Scientist: The target is 60S ribosomal protein L27 from Anaeramoeba flamelloides: MNIYKEKKAVILLRGRFAGRKAVVIQNWDEANPKGYNFPHCLVVGIDHYPKKINRQMKKRQKARRSSVKPFVKVVNQAHLMPTRYNISLNVSKKKANLKLFGDVSTRSEMKKELKKALTKKYLNGKNKWLFTKLRF

The starting binder is a nanobody: QVQLQESGGGLVQAGGSLRLSCAASGTISNILMDGWYRQAPGKQREWVAGINPEGHKNYADFVKGRFTISRDNAKNTVFLQMNSLKPEDTAVYYCNRLLDDREGEPGPWGKGTQVTVSS

Where does it sit?

Colleague: On a hydrophobic surface formed by target Ile11, Leu13, Met81, Trp129, Leu134 and Phe136, with the positive charges of Arg14, Arg84 and Arg135 alongside. Numbering is sequential along each chain, without an antibody scheme. Every structure and every gain, loss or tie here is computed, not measured.

Scientist: The first trial is Met33Ala + Asp101Leu. In the binder's CDR1, Met33 rests against target Leu13, Met81 and Phe136, while Asp101 in CDR3 grazes target Thr132. What happens?

Colleague: The pair is predicted to impair binding greatly, so the starting design remains the incumbent. No reliable pose emerges. Alanine probably leaves a hydrophobic gap, though the two effects cannot be separated.

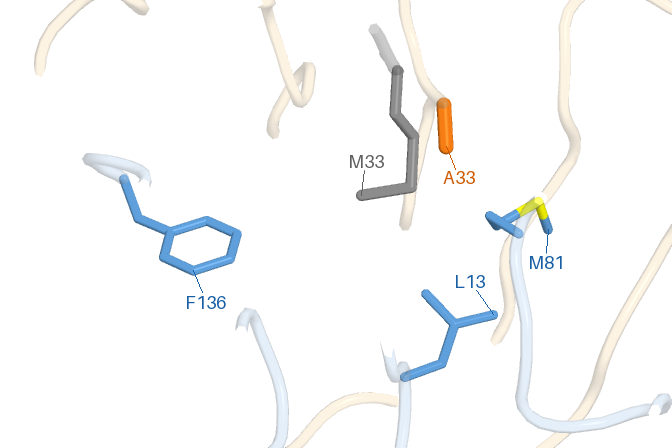
Met33Ala is shown with target Leu13, Met81 and Phe136, the old side chain in gray, the new in orange and target residues in blue. The close-ups each come from a single predicted structure, whose polar contacts are dashed; the description keeps to bonds found in a majority of the models.

Scientist: What about Asn58Ser + Tyr59Leu, in CDR2? Asn58 lies against target Leu13 and Ala78 and hydrogen-bonds to the backbone of Ala78 and Leu80. Binder Tyr59 has no lasting contact.

Colleague: That is predicted to be harmless, but without a gain it is not kept. Ser58 retains only the bond to target Ala78, and Leu59 stays unengaged, suggesting that asparagine's other contacts are dispensable.

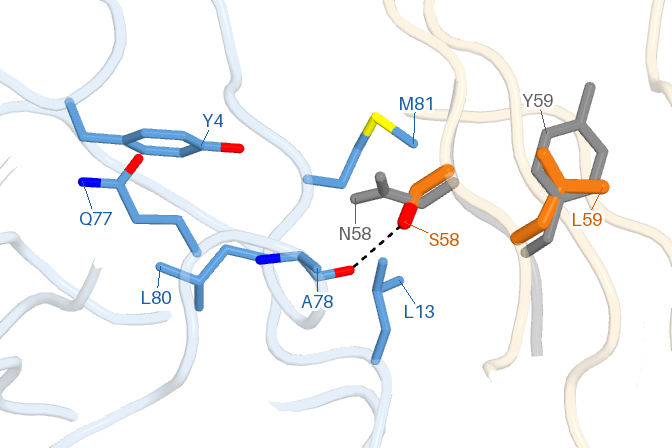
Asn58Ser + Tyr59Leu is shown with target Tyr4, Leu13, Ala78 and Leu80.

Scientist: And Asn58Phe + Arg102Met? That replaces the same asparagine, plus a CDR3 arginine that brushes target Tyr85 and Trp129.

Colleague: It is expected to hurt badly and is discarded. The binder cannot be placed with confidence. A rigid ring unable to hydrogen-bond may fit poorly beside the target backbone, but Met102 could contribute.

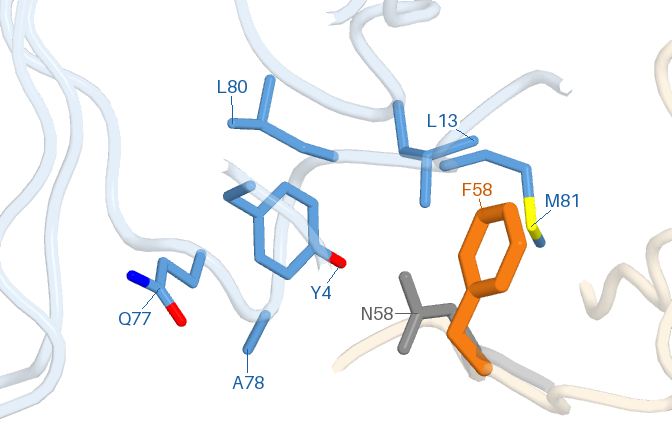
Asn58Phe is overlaid on the incumbent's pose near target Leu13, Ala78 and Leu80.

Scientist: Next is Ile51Leu + Glu54Val. These CDR2 residues lightly touch target Met81 and Arg84, respectively.

Colleague: The combination is predicted to be very harmful, and the incumbent stands. There is no dependable pose to inspect. Losing a negative charge near target Arg84 might matter, though such faint contacts explain little.

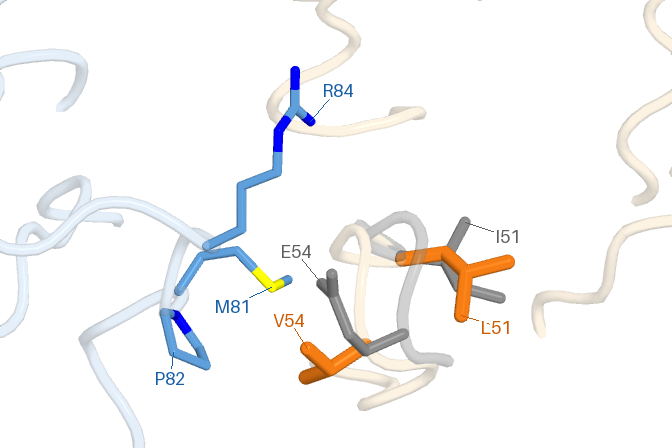
Ile51Leu + Glu54Val is overlaid on the incumbent's pose near target Met81, Pro82 and Arg84.

Scientist: How does Glu54Phe + Arg102Leu fare? Again, Glu54 skims target Arg84, and binder Arg102 skims target Tyr85 and Trp129.

Colleague: It is predicted to impair binding severely and is dropped. No convincing complex forms. Both mutations replace a peripheral charge with a hydrophobic group, which may suit the interface's rim poorly.

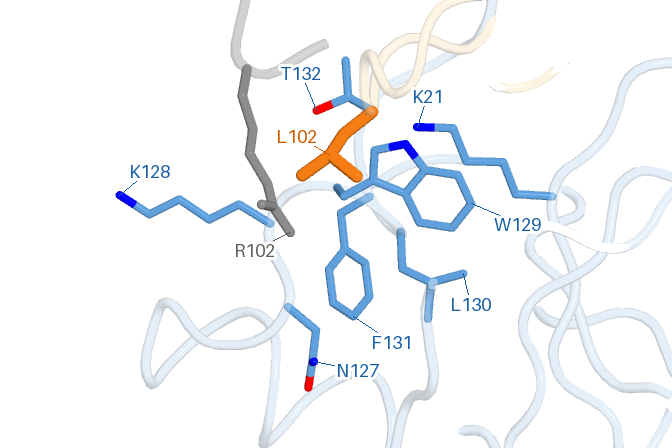
Arg102Leu is overlaid on the incumbent's pose near target Lys128, Trp129 and Thr132.

Scientist: Consider Ile51Leu + Glu103Pro. Ile51 just reaches target Met81, and Glu103 in CDR3 has no stable partner.

Colleague: This is predicted to improve binding, and both mutations enter the incumbent. Leu51 still grazes target Met81 and Pro103 brushes target Thr132, while binder Asn58 loses its bond to target Ala78. Those contacts do not explain the gain; perhaps proline steadies the loop. Since Leu51 is acceptable here, Glu54Val becomes the likelier culprit in their earlier pairing.

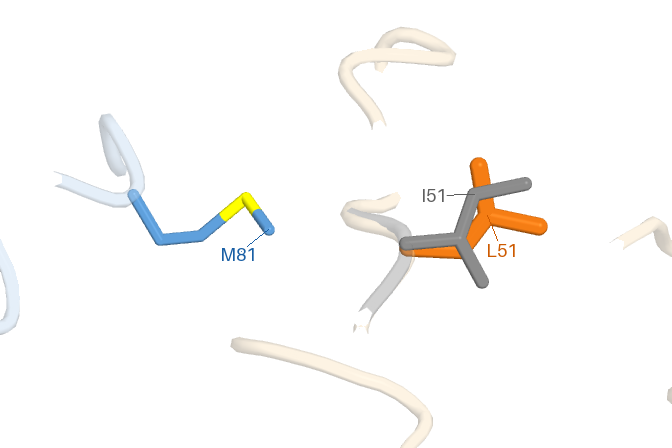
Ile51Leu is shown beside target Met81.

Scientist: What of Leu32Ile + Leu51Asn? Leu32 in CDR1 nestles among target Ile11, Thr83, Tyr85, Trp129 and Leu134, whereas binder Leu51 hardly meets target Met81.

Colleague: The pair is expected to hurt greatly, so both leucines stay. The pose becomes uncertain. Isoleucine branches closer to the backbone and may fit that patch badly, or polar Asn51 may unsettle the nanobody's own packing.

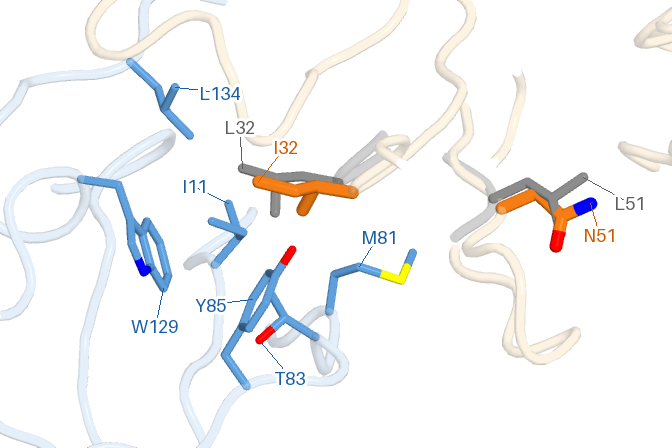
Leu32Ile + Leu51Asn is shown with target Ile11, Met81, Trp129 and Leu134.

Scientist: And Gly107Asn alone? The backbone of this CDR3 glycine hydrogen-bonds to target Arg135.

Colleague: It is predicted to be helpful and is carried forward. Asn107 only brushes target Arg135 and Phe136. The backbone bond disappears, as does a hydrogen bond from binder Asn30 to target Arg84, so the contacts leave this gain unexplained.

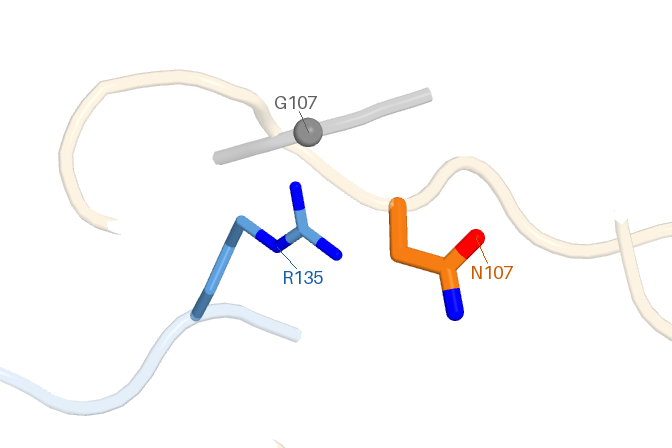
Gly107Asn is shown beside target Arg135.

Scientist: Then comes Tyr59Leu + Arg102Lys. Tyr59 now grazes target Ala78, and binder Arg102 sits near the like charge of target Arg135.

Colleague: Binding is predicted to be about unchanged, and the incumbent holds. Neither new residue keeps a steady contact, and binder Pro106 stops packing against target Arg135. Any relief of repulsion may be offset by that loss.

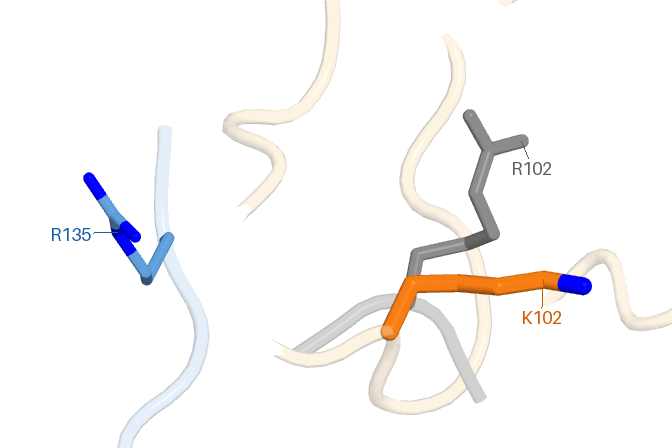
Arg102Lys is shown with target Arg135.

Scientist: What follows from Met33Phe + Pro106Glu? Met33 presses on target Leu13 and Met81, and Pro106 in CDR3 on target Arg135.

Colleague: They are predicted to impair binding and are not adopted. Phe33 reaches target Ile11 and Phe136 as well, but Glu106 scarcely touches target Arg135, and binder Asp100 loses its packing on target Trp129. The ring may displace its neighbours, or the loop may miss proline's rigidity. An opposite charge nearby does not guarantee a salt bridge.

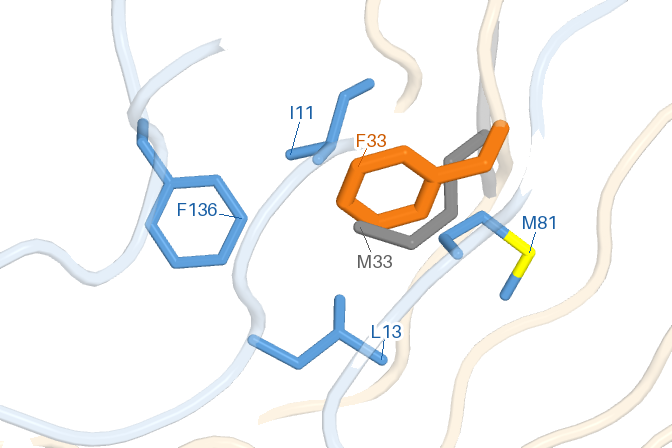
Met33Phe is shown with target Ile11, Leu13, Met81 and Phe136.

Scientist: How about Met33Tyr + Asn107Ile? That changes the same methionine and the asparagine that skims target Arg135 and Phe136.

Colleague: This is predicted to be very harmful, leaving the incumbent in place. No trustworthy pose results. Burying tyrosine's hydroxyl on a hydrophobic surface could be costly, although Ile107 may share the blame.

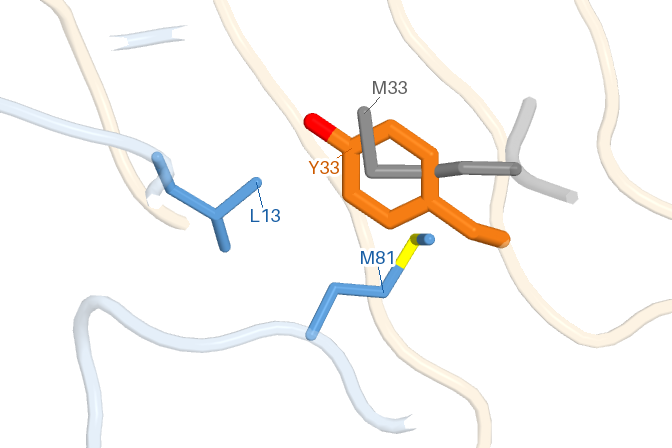
Met33Tyr is shown with target Leu13 and Met81.

Scientist: Take Leu32Pro + Asp100Ile. Leu32 contacts target Ile11, Trp129 and Leu134. Asp100 in CDR3 forms a salt bridge with target Arg84, and both packs against and hydrogen-bonds to Tyr85 and Trp129.

Colleague: It is expected to hurt severely, and neither is kept. The binder finds no assured placement. Isoleucine cannot supply aspartate's polar bonds, and proline may distort CDR1; either could suffice.

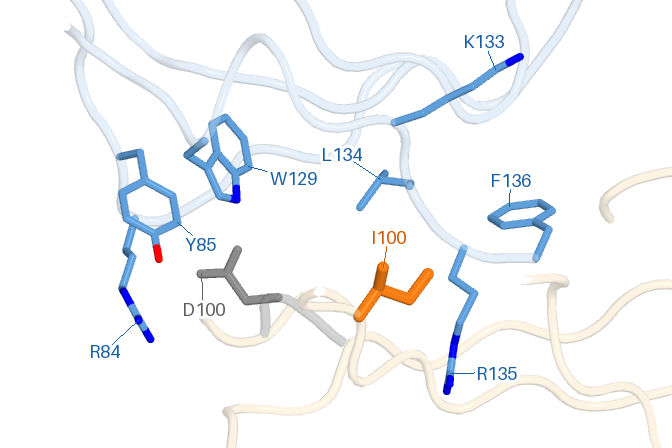
Asp100Ile is overlaid on the incumbent's pose near target Arg84, Tyr85 and Trp129.

Scientist: What does Gly50Asn do? This CDR2 glycine makes only glancing contact with target Met81.

Colleague: It is predicted to impair binding greatly, so the incumbent is unchanged. Without a reliable pose the cause is unclear, but the added side chain may not fit among its present neighbours.

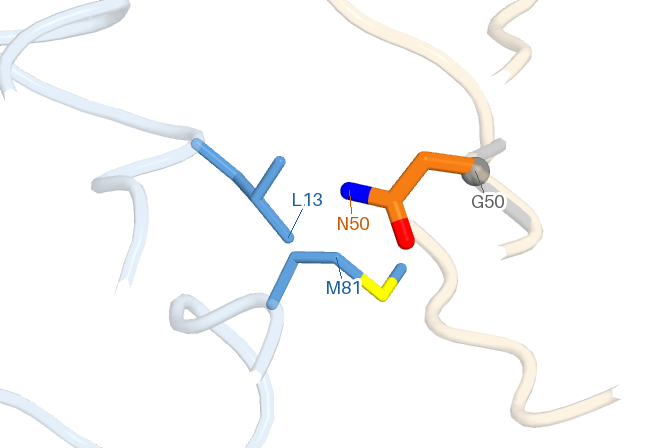
Gly50Asn is overlaid on the incumbent's pose near target Leu13 and Met81.

Scientist: And Gly50Asn + Asn58Lys? Gly50 grazes target Met81, while the incumbent's Asn58 lies on target Leu13 and Ala78 and bonds to the backbone of Ala78 and Leu80.

Colleague: Together they are predicted to improve binding, giving a new incumbent. Asn50 settles against target Leu13. Lys58 runs along target Leu13, Ala78 and Met81 and hydrogen-bonds to Tyr4 and the Gln77 backbone. Binder Met33 gains target Ile11, although binder His56 loses its bond to target Tyr4 and its packing on Met81, and binder Asp100 its packing on target Trp129.

Lysine's flexible carbon chain seems to cover the hydrophobic surface while its amine reaches polar partners. It rescues Asn50, but without a trial of Lys58 alone, whether Asn50 adds anything is unknown.

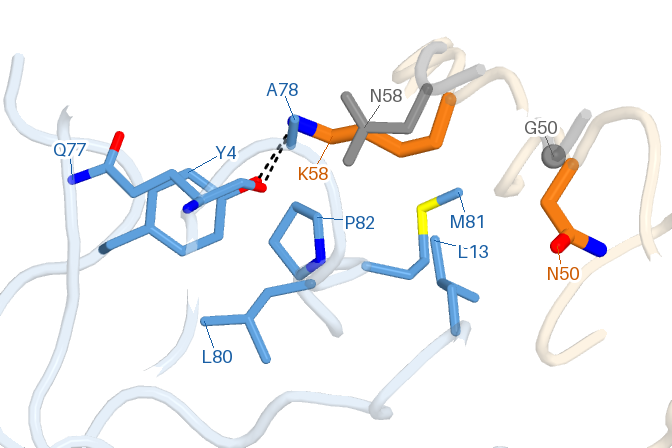
Gly50Asn + Asn58Lys is shown with target Tyr4, Leu13, Gln77, Ala78 and Met81.

Scientist: What about Glu105Gln, where the CDR3 glutamate just brushes target Arg135?

Colleague: It is predicted to be harmless, with no benefit to carry forward. Gln105 touches that arginine just as lightly, so the charge probably contributes little.

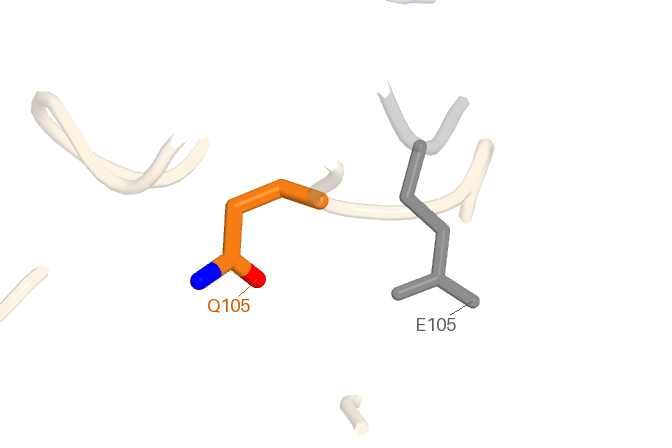
Glu105Gln is shown with no target residue close enough to draw.

Scientist: And Ser29Glu + Glu105Gln? Besides that same glutamate, it changes a CDR1 serine with no persistent target contact.

Colleague: The expected effect is neutral, and the incumbent stays. Neither new residue engages the target steadily, which likely explains the tolerance.

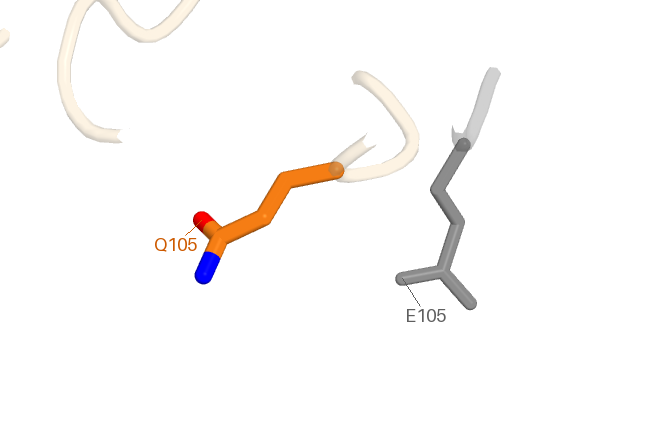
Glu105Gln is shown in the double mutant, with no target residue within drawing range.

Scientist: How does Leu32Gly + Leu51Lys turn out? Leu32 sits against target Ile11, Trp129 and Leu134, and binder Leu51 grazes target Met81.

Colleague: It is predicted to be highly harmful and is rejected. Gly32 loses hold of the target, while Lys51 still grazes target Met81. Binder Asp100 loses target Arg84 and Tyr85. Binder Glu54 now forms a salt bridge to that arginine, binder Asn96 meets target Phe136, and binder Leu99 bonds backbone to backbone with target Arg135. The interface seems to shift, with new contacts that do not repay the lost ones.

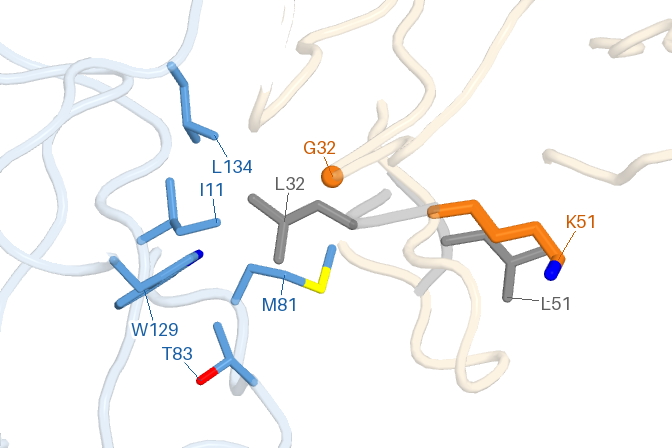
Leu32Gly + Leu51Lys is shown with target Ile11, Met81, Trp129 and Leu134.

Scientist: Which design is best overall?

Colleague: The one carrying Gly50Asn + Ile51Leu + Asn58Lys + Glu103Pro + Gly107Asn. It has a confidently modelled interface and is predicted to bind far better than the start. Its sequence is: QVQLQESGGGLVQAGGSLRLSCAASGTISNILMDGWYRQAPGKQREWVANLNPEGHKKYADFVKGRFTISRDNAKNTVFLQMNSLKPEDTAVYYCNRLLDDRPGEPNPWGKGTQVTVSS

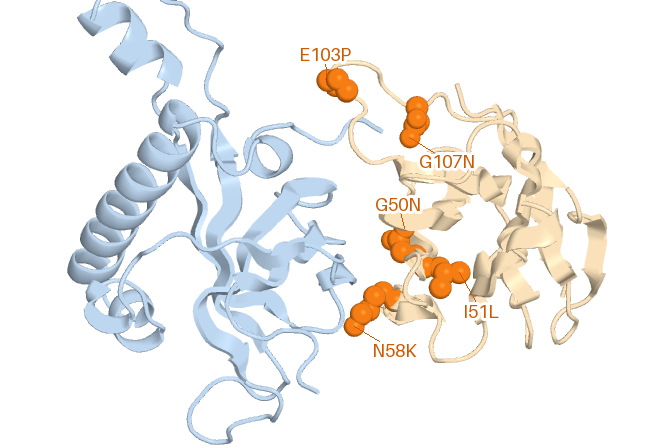
The final complex shows the target in pale blue and the binder in pale orange, with side chains that differ from the start as orange spheres.

Scientist: So what does this target want from a binder?

Colleague: The predictions favor a hydrophobic centre: binder Leu32 against target Ile11, Trp129 and Leu134, and a flexible Met33 against target Ile11, Leu13 and Met81. Binder Trp47 and Leu98, never varied, extend the cover over target Leu13 and Phe136.

Around it they favor specific polar partners. Binder Asp100 engages target Arg84, Tyr85 and Trp129, binder Asp61 pairs with target Arg14, and binder Asn52 bonds to the backbone of target Pro82. A long, polar-tipped lysine suits binder position 58 alongside Asn50. Pro103 and Asn107 belong to favored CDR3 variants for unclear reasons, while binder positions 29, 59 and 105 tolerate the mutations tried.

The predictions disfavor Asn50 without Lys58. More tentatively, since the evidence comes from paired mutations, they disfavor replacing binder Leu32 or Asp100, small or aromatic residues at 33, polar ones at 51, phenylalanine at 58, and hydrophobic ones at 54 or 102.